The target is bacteriophage lambda head decoration protein D, from Marinobacter.

Target sequence: MKIKTLDRTEFAQIILDAMAAGTTSSPTIELYTGTIPSSMGGAIGDTLLATLTLTNTVGTVSNGVLTLDAITEDASADAAGIIGWARALDRDGVEAAYFTVADNGTGDINFASVDISAGQPVGISSFTITVGGA

Starting nanobody, numbered sequentially rather than by an antibody scheme: EVQLVESGGGLVKPGGSLRLSCAASGFTVSNNNMFWFRQAPGKEREFVSAILYSGRTYYADSVKGRFTISRDNAKNSLYLQMNSLRAEDTAVYYCVTFIYDDGPLKDYWGQGTLVTVSS

Co-folded model of the target and the binder:
Amino acid sequence: MKIKTLDRTEFAQIILDAMAAGTTSSPTIELYTGTIPSSMGGAIGDTLLATLTLTNTVGTVSNGVLTLDAITEDASADAAGIIGWARALDRDGVEAAYFTVADNGTGDINFASVDISAGQPVGISSFTITVGGA
Amino acid sequence: EVQLVESGGGLVKPGGSLRLSCAASGFTVSNNNMFWFRQAPGKEREFVSAILYSGRTYYADSVKGRFTISRDNAKNSLYLQMNSLRAEDTAVYYCVTFIYDDGPLKDYWGQGTLVTVSS
Repeated sequence: MKIKTLDRTEFAQIILDAMAAGTTSSPTIELYTGTIPSSMGGAIGDTLLATLTLTNTVGTVSNGVLTLDAITEDASADAAGIIGWARALDRDGVEAAYFTVADNGTGDINFASVDISAGQPVGISSFTITVGGA
Repeated sequence: EVQLVESGGGLVKPGGSLRLSCAASGFTVSNNNMFWFRQAPGKEREFVSAILYSGRTYYADSVKGRFTISRDNAKNSLYLQMNSLRAEDTAVYYCVTFIYDDGPLKDYWGQGTLVTVSS
């Protein structure tokens, strides 16, 4: 049995709502080296490369695709490295979701390049959420 | 191995209540986003409720105020309390989670438990 477009849109909307939750600051996306963890809440041993600031509304969802509003680029990457995965934090700094990262369109989040240098501006080229059974 | 096993379904009269349970193994419920879906005969699956890692809860408009999602971390279990049941709530109810396990996000579904609301 496969999930239809409506169910994917509802999943994407729930993730958007989780990222937009809270009242303290703006939501963020943190970029890490290494391999995406299988579950949230654990200690992170991977290197934080950059932090991207989202708008408080985060974005919009259509047809199972979350499209982010304009992202405030990190003025410079905190460290050099290969982006392996990302996590979204809500406005109170609570983990909302983890994402795969790629530079070939296969990630949940895609960049022009995942190989970044310290001090390099960082921005996201696309952001989609795909659930199994597509 | 990830497993989800639903229980607590049955036959109930309109206005009645049921509590569904989902026993999880192979992962930790409190470290993952957890969902209830349902499928009525001849219809597409539809979202019912979610409890996210943060503890925030979400409900479909058709069930708000009548259904309550919860989890018990000590028992590694997810629950759905269903009150004021209506005929249109008749469906197979599924416990669902999404986990990364060496690639793209993978969905895991239980076998389902049947809820029948009938006079």

All structures and outcomes here are computed predictions, and none has been confirmed by experiment.

The first variant, N32Y in the binder's CDR1, is predicted to be deleterious. N32 only grazes target loop residues S38 and S39, and with tyrosine there the nanobody cannot be placed reliably. The long phenol side chain may fit poorly against this loop. The starting design remains the parent, the best design so far.

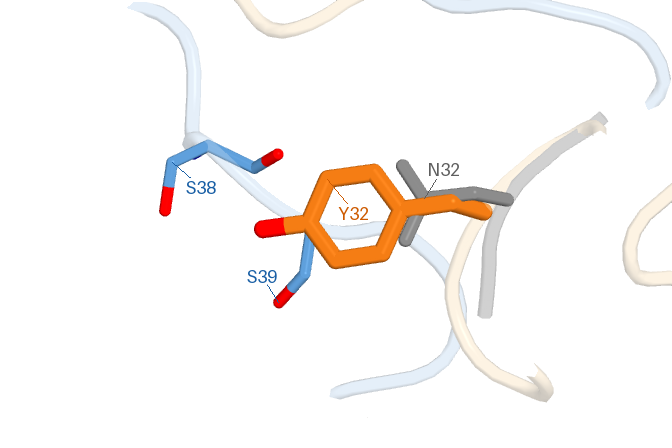
N32Y beside target S38 and S39, with the old side chain in gray, the new one in orange and target residues in blue. These views use one predicted model apiece and draw its polar contacts as dashes; some don't hold up in repeat predictions, and the text doesn't count them.

With Y53N and S54L in CDR2, the modelled interaction gets much weaker. In the parent, Y53 lies against target M40, G41 and E95, while S54 brushes target V94. The variant has no dependable pose. Losing the aromatic surface or crowding its neighbor could be responsible, and the pair does not separate these possibilities.

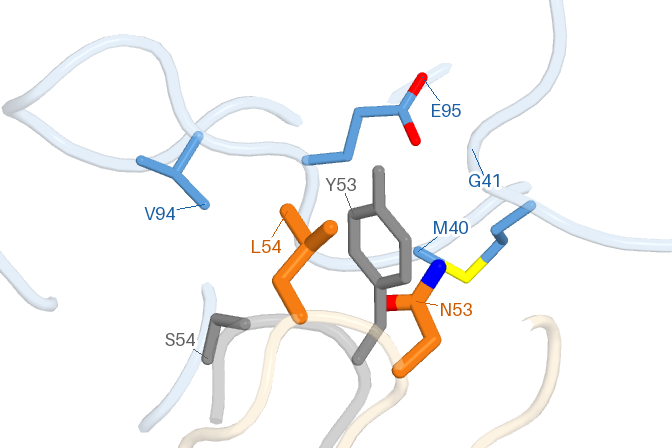
Y53N and S54L with target M40, G41, V94 and E95.

Combining F35L with Y58K is computed to be unfavorable. Binder F35 rests on target F11, and binder Y58 on target I14 and D17, all on a helical surface. The new arrangement is uncertain. Lysine could in principle pair with the aspartate, but the result suggests that at least one of the rings matters more.

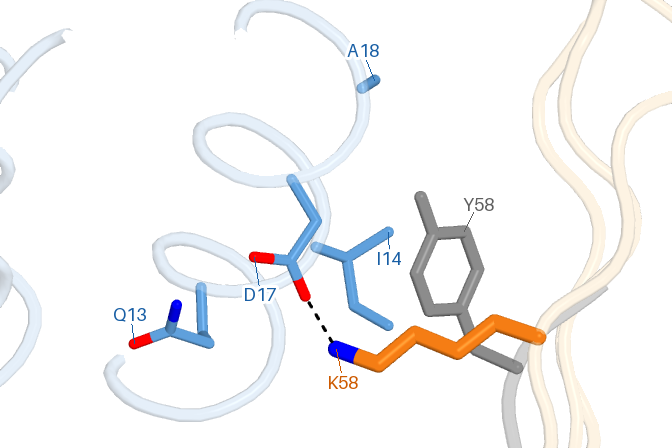
Y58K with target Q13, I14, D17 and A18.

I99M in CDR3 is predicted to be beneficial. Isoleucine sits against target S38, whereas methionine makes only glancing contact with target S38 and S39. An unbranched, flexible side chain may be easier to accommodate, though the contacts do not explain the gain. This variant becomes the parent.

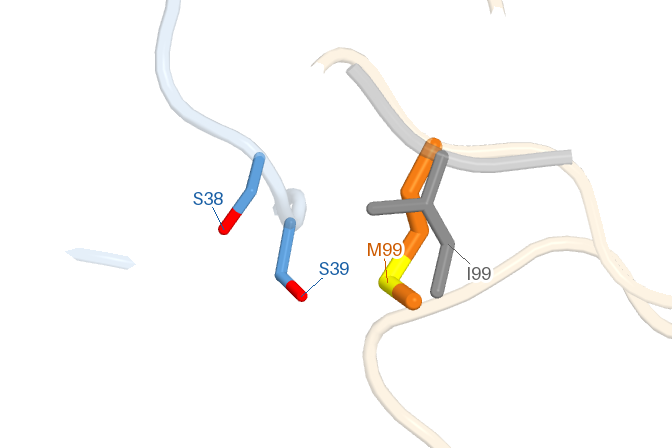
I99M beside target S38 and S39.

Together, N31D and Y53R are expected to hurt considerably. The parent's N31 hydrogen-bonds to the backbone of target M40, and its Y53 covers target M40, G41 and E95. No reliable complex emerges for the variant. Both mutations put charge beside the same methionine, which may suit neutral partners better.

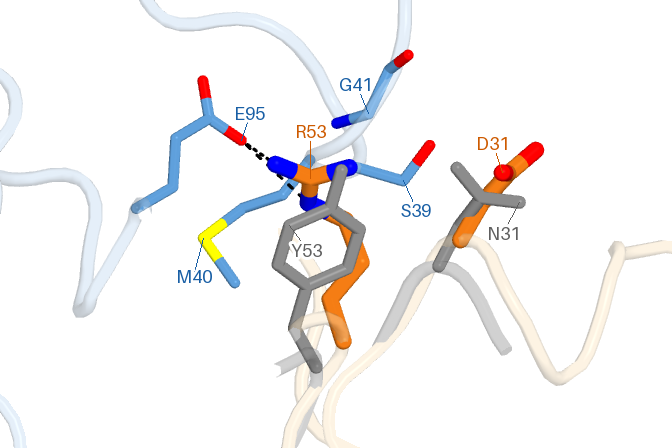
N31D and Y53R with target S39, M40, G41 and E95.

Y58I alone makes the modelled interaction much weaker. The ring that spans target I14 and D17 is gone, and the binder's placement becomes uncertain. Hydrophobicity alone seems insufficient here: a short, branched isoleucine probably cannot reproduce the reach, flat face or polar tip of tyrosine.

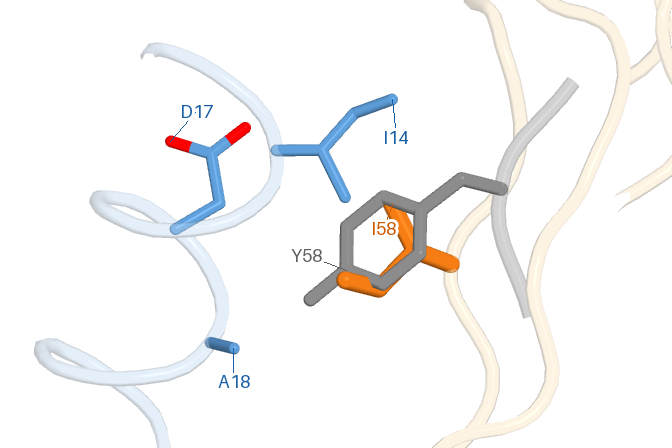
Y58I with target I14, D17 and A18.

The pair Y53F and Y100R is computed to be strongly unfavorable. In the parent, Y100 nestles against target I36, Y98 and T100, with hydrogen bonds to target D108 and the Y98 backbone. The variant yields no trustworthy pose. Y53F removes only a hydroxyl, so replacing Y100 with a flexible cation is the likelier cause, although neither mutation is tested alone.

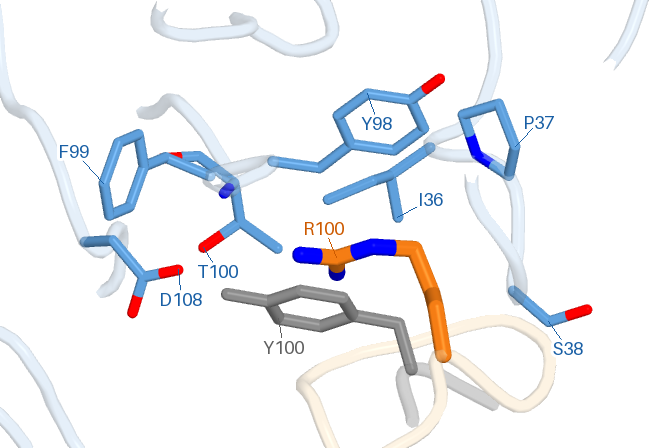
Y100R laid onto the parent's pose, with target residues including I36, Y98, T100 and D108.

P104I in CDR3 is expected to help. Neither residue keeps a consistent contact with the target, and binder Y100 loses its hydrogen bond to the backbone of target Y98, so the contacts leave the gain unexplained. Removing proline may let the loop settle differently. The parent now carries I99M and P104I.

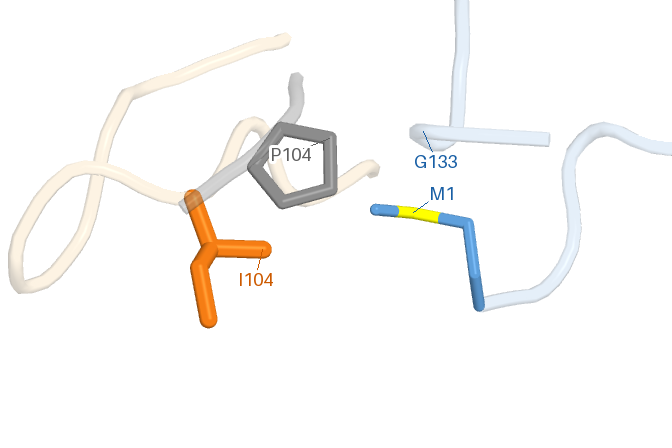
P104I with target M1 and G133.

Adding Y53N and I104F is predicted to be deleterious. Binder Y53 contacts target M40, G41, V94 and E95; asparagine keeps the M40 contact and hydrogen-bonds to the E95 backbone. Binder position 104 still does not engage the target. Elsewhere, binder F37 gains contact with target F11 and binder Y100 regains its bond to target Y98, while binder N31 loses a bond to the target M40 backbone. The gains may not repay the lost aromatic packing, but I104F could also contribute.

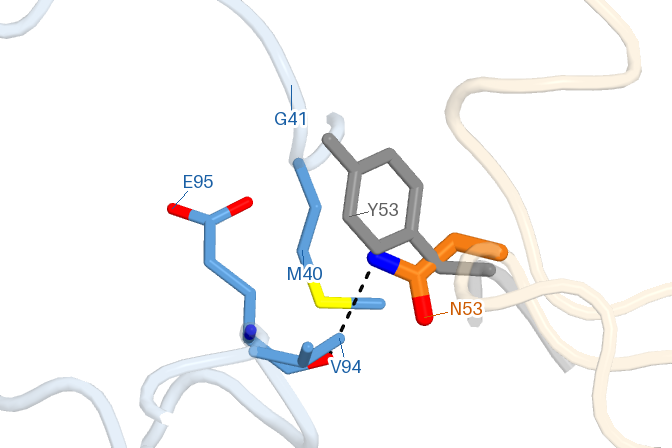
Y53N with target M40, G41, V94 and E95.

The modelled interaction gets far weaker with S54V and K106L. Valine presses against target V94, which serine only skims, and binder Y53 gains a hydrogen bond to target E95. Binder position 106 has no lasting target contact before or after. These contacts do not account for the drop. Both variants that enlarge S54 fare badly, but each carries a second mutation.

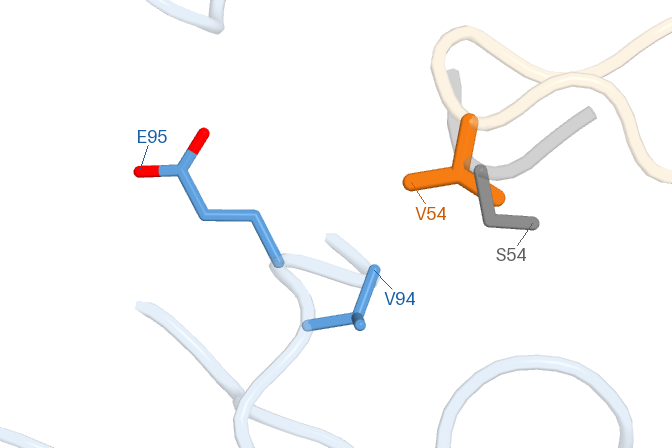
S54V beside target V94 and E95.

On its own, N31D is computed to be unfavorable. Aspartate preserves the backbone-to-backbone hydrogen bond with target M40 but loses the additional bond that asparagine makes to that backbone. The likely reason is that an amide can donate a hydrogen bond to a carbonyl, whereas a similarly shaped carboxylate cannot.

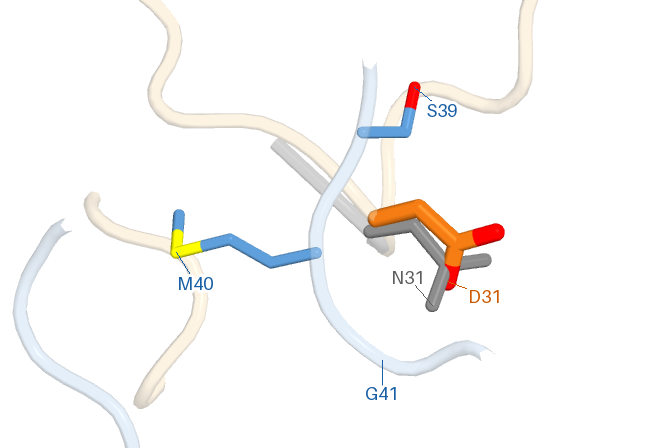
N31D with target S39, M40 and G41.

V29I in CDR1 is predicted to be neutral. Neither side chain engages the target consistently, which may explain why an extra carbon is tolerated. The salt bridge between binder R56 and target D90 disappears at no evident cost. The parent is kept.

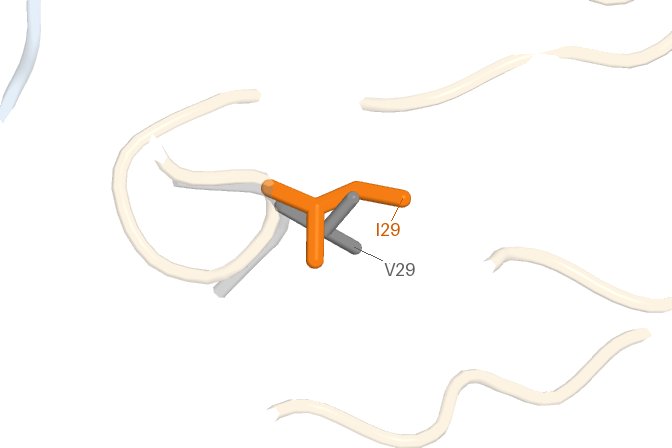
V29I, with no target residue near enough to draw.

D101E in CDR3 is expected neither to help nor to hurt. It lengthens an acidic side chain that has no stable target partner in either form. Binder F37 picks up target I3, and the bridge from binder R56 to target D90 is again lost, suggesting that it contributes little. The mutation is not carried forward.

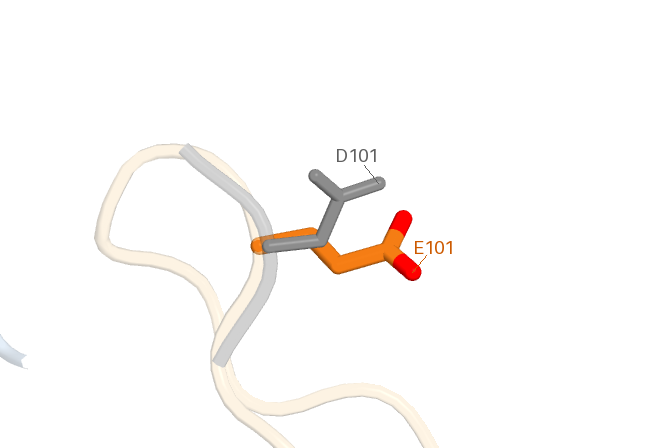
D101E, with no target residue within drawing range.

L52Q in CDR2 weakens the modelled interaction. Like leucine, glutamine lies against target I14 and A18, and it adds a hydrogen bond to the I14 backbone. The backbone of binder F47 also bonds to target D7, and binder W109 reaches target M1. Burying a polar amide on this nonpolar patch plausibly costs more in lost hydration than the new contacts return.

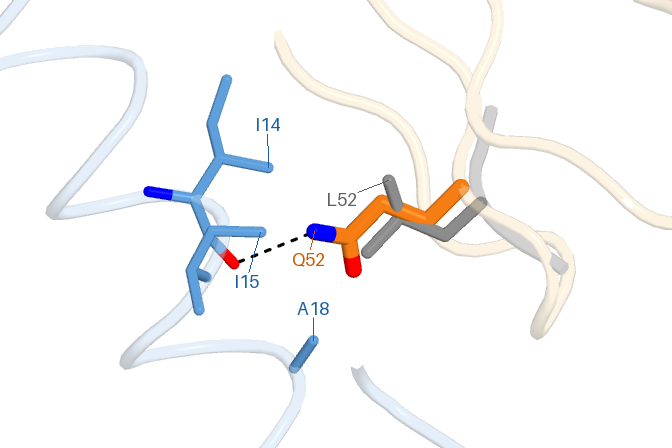
L52Q with target I14, I15 and A18.

Shortening a CDR3 side chain with L105V is predicted to be deleterious. Leucine just reaches target G132, while valine holds no regular contact. So faint a contact is a thin explanation, and valine's branching near the backbone may also alter the loop.

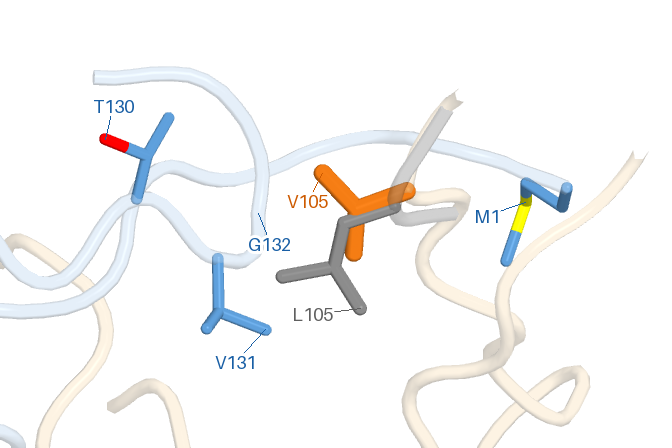
L105V with target M1, T130, V131 and G132.

N32H with N33D in CDR1 is computed to be favorable. In the parent, N32 hydrogen-bonds to target S39; histidine keeps such a bond and also rests against the serine. Binder N33 lightly touches target M40 and A96, and aspartate touches only M40. The compact, polar histidine ring may fit where tyrosine does not, but the gain belongs to the pair. Both mutations are kept.

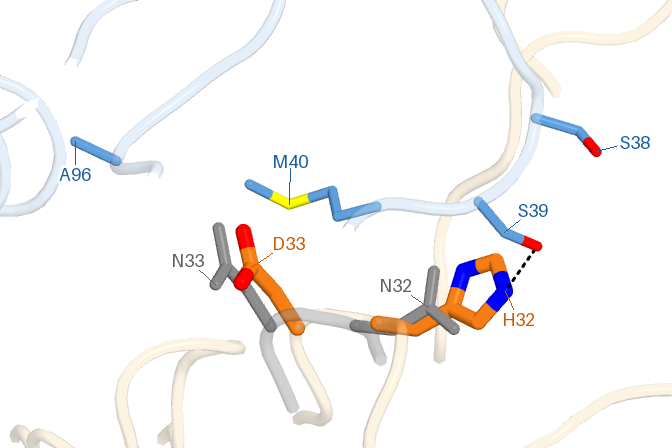
N32H and N33D with target S38, S39, M40 and A96.

The best design overall carries N32H, N33D, I99M and P104I. Its modelled interaction is much stronger than that of the starting nanobody, and its interface is predicted with moderate confidence.

Final sequence: EVQLVESGGGLVKPGGSLRLSCAASGFTVSNHDMFWFRQAPGKEREFVSAILYSGRTYYADSVKGRFTISRDNAKNSLYLQMNSLRAEDTAVYYCVTFMYDDGILKDYWGQGTLVTVSS

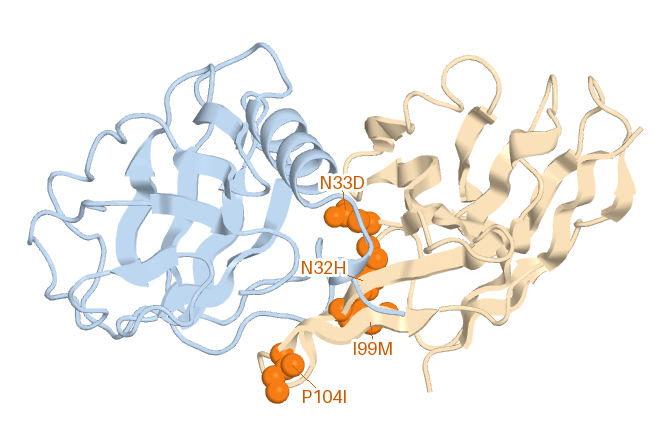
The final complex, with the target in pale blue, the binder in pale orange and the side chains changed by N32H, N33D, I99M and P104I as orange spheres.

The predictions favor a binder that covers the target's helical face with aromatic and nonpolar side chains. Binder F35 meets target F11, while binder F47, L52 and Y58 gather around target I14, with Y58 also bonding to the backbone of target A18. Single mutations support tyrosine at 58 and leucine at 52. Binder F37, R45, F98, D107 and W109 contact the target's N-terminal stretch, though their preferences are untested.

Along the target's S38 to G41 loop, the predictions favor a hydrogen-bond donor at binder position 31, histidine at 32 together with aspartate at 33, and probably an aromatic ring at 53. Tyrosine appears to suit binder position 100, where it lies against target I36 and T100 and bonds to target D108. Methionine at 99, isoleucine at 104 and leucine at 105 are preferred in CDR3 despite little direct contact, perhaps through loop shape.

The binder changes predicted to be worth avoiding are aspartate at 31, tyrosine at 32, glutamine at 52, isoleucine at 58 and valine at 105. Paired mutations also caution, less specifically, against removing the rings at 35, 53 or 100 and against enlarging S54. An added hydrogen bond is not enough to justify a mutation, since several variants gain one while the modelled interaction gets weaker.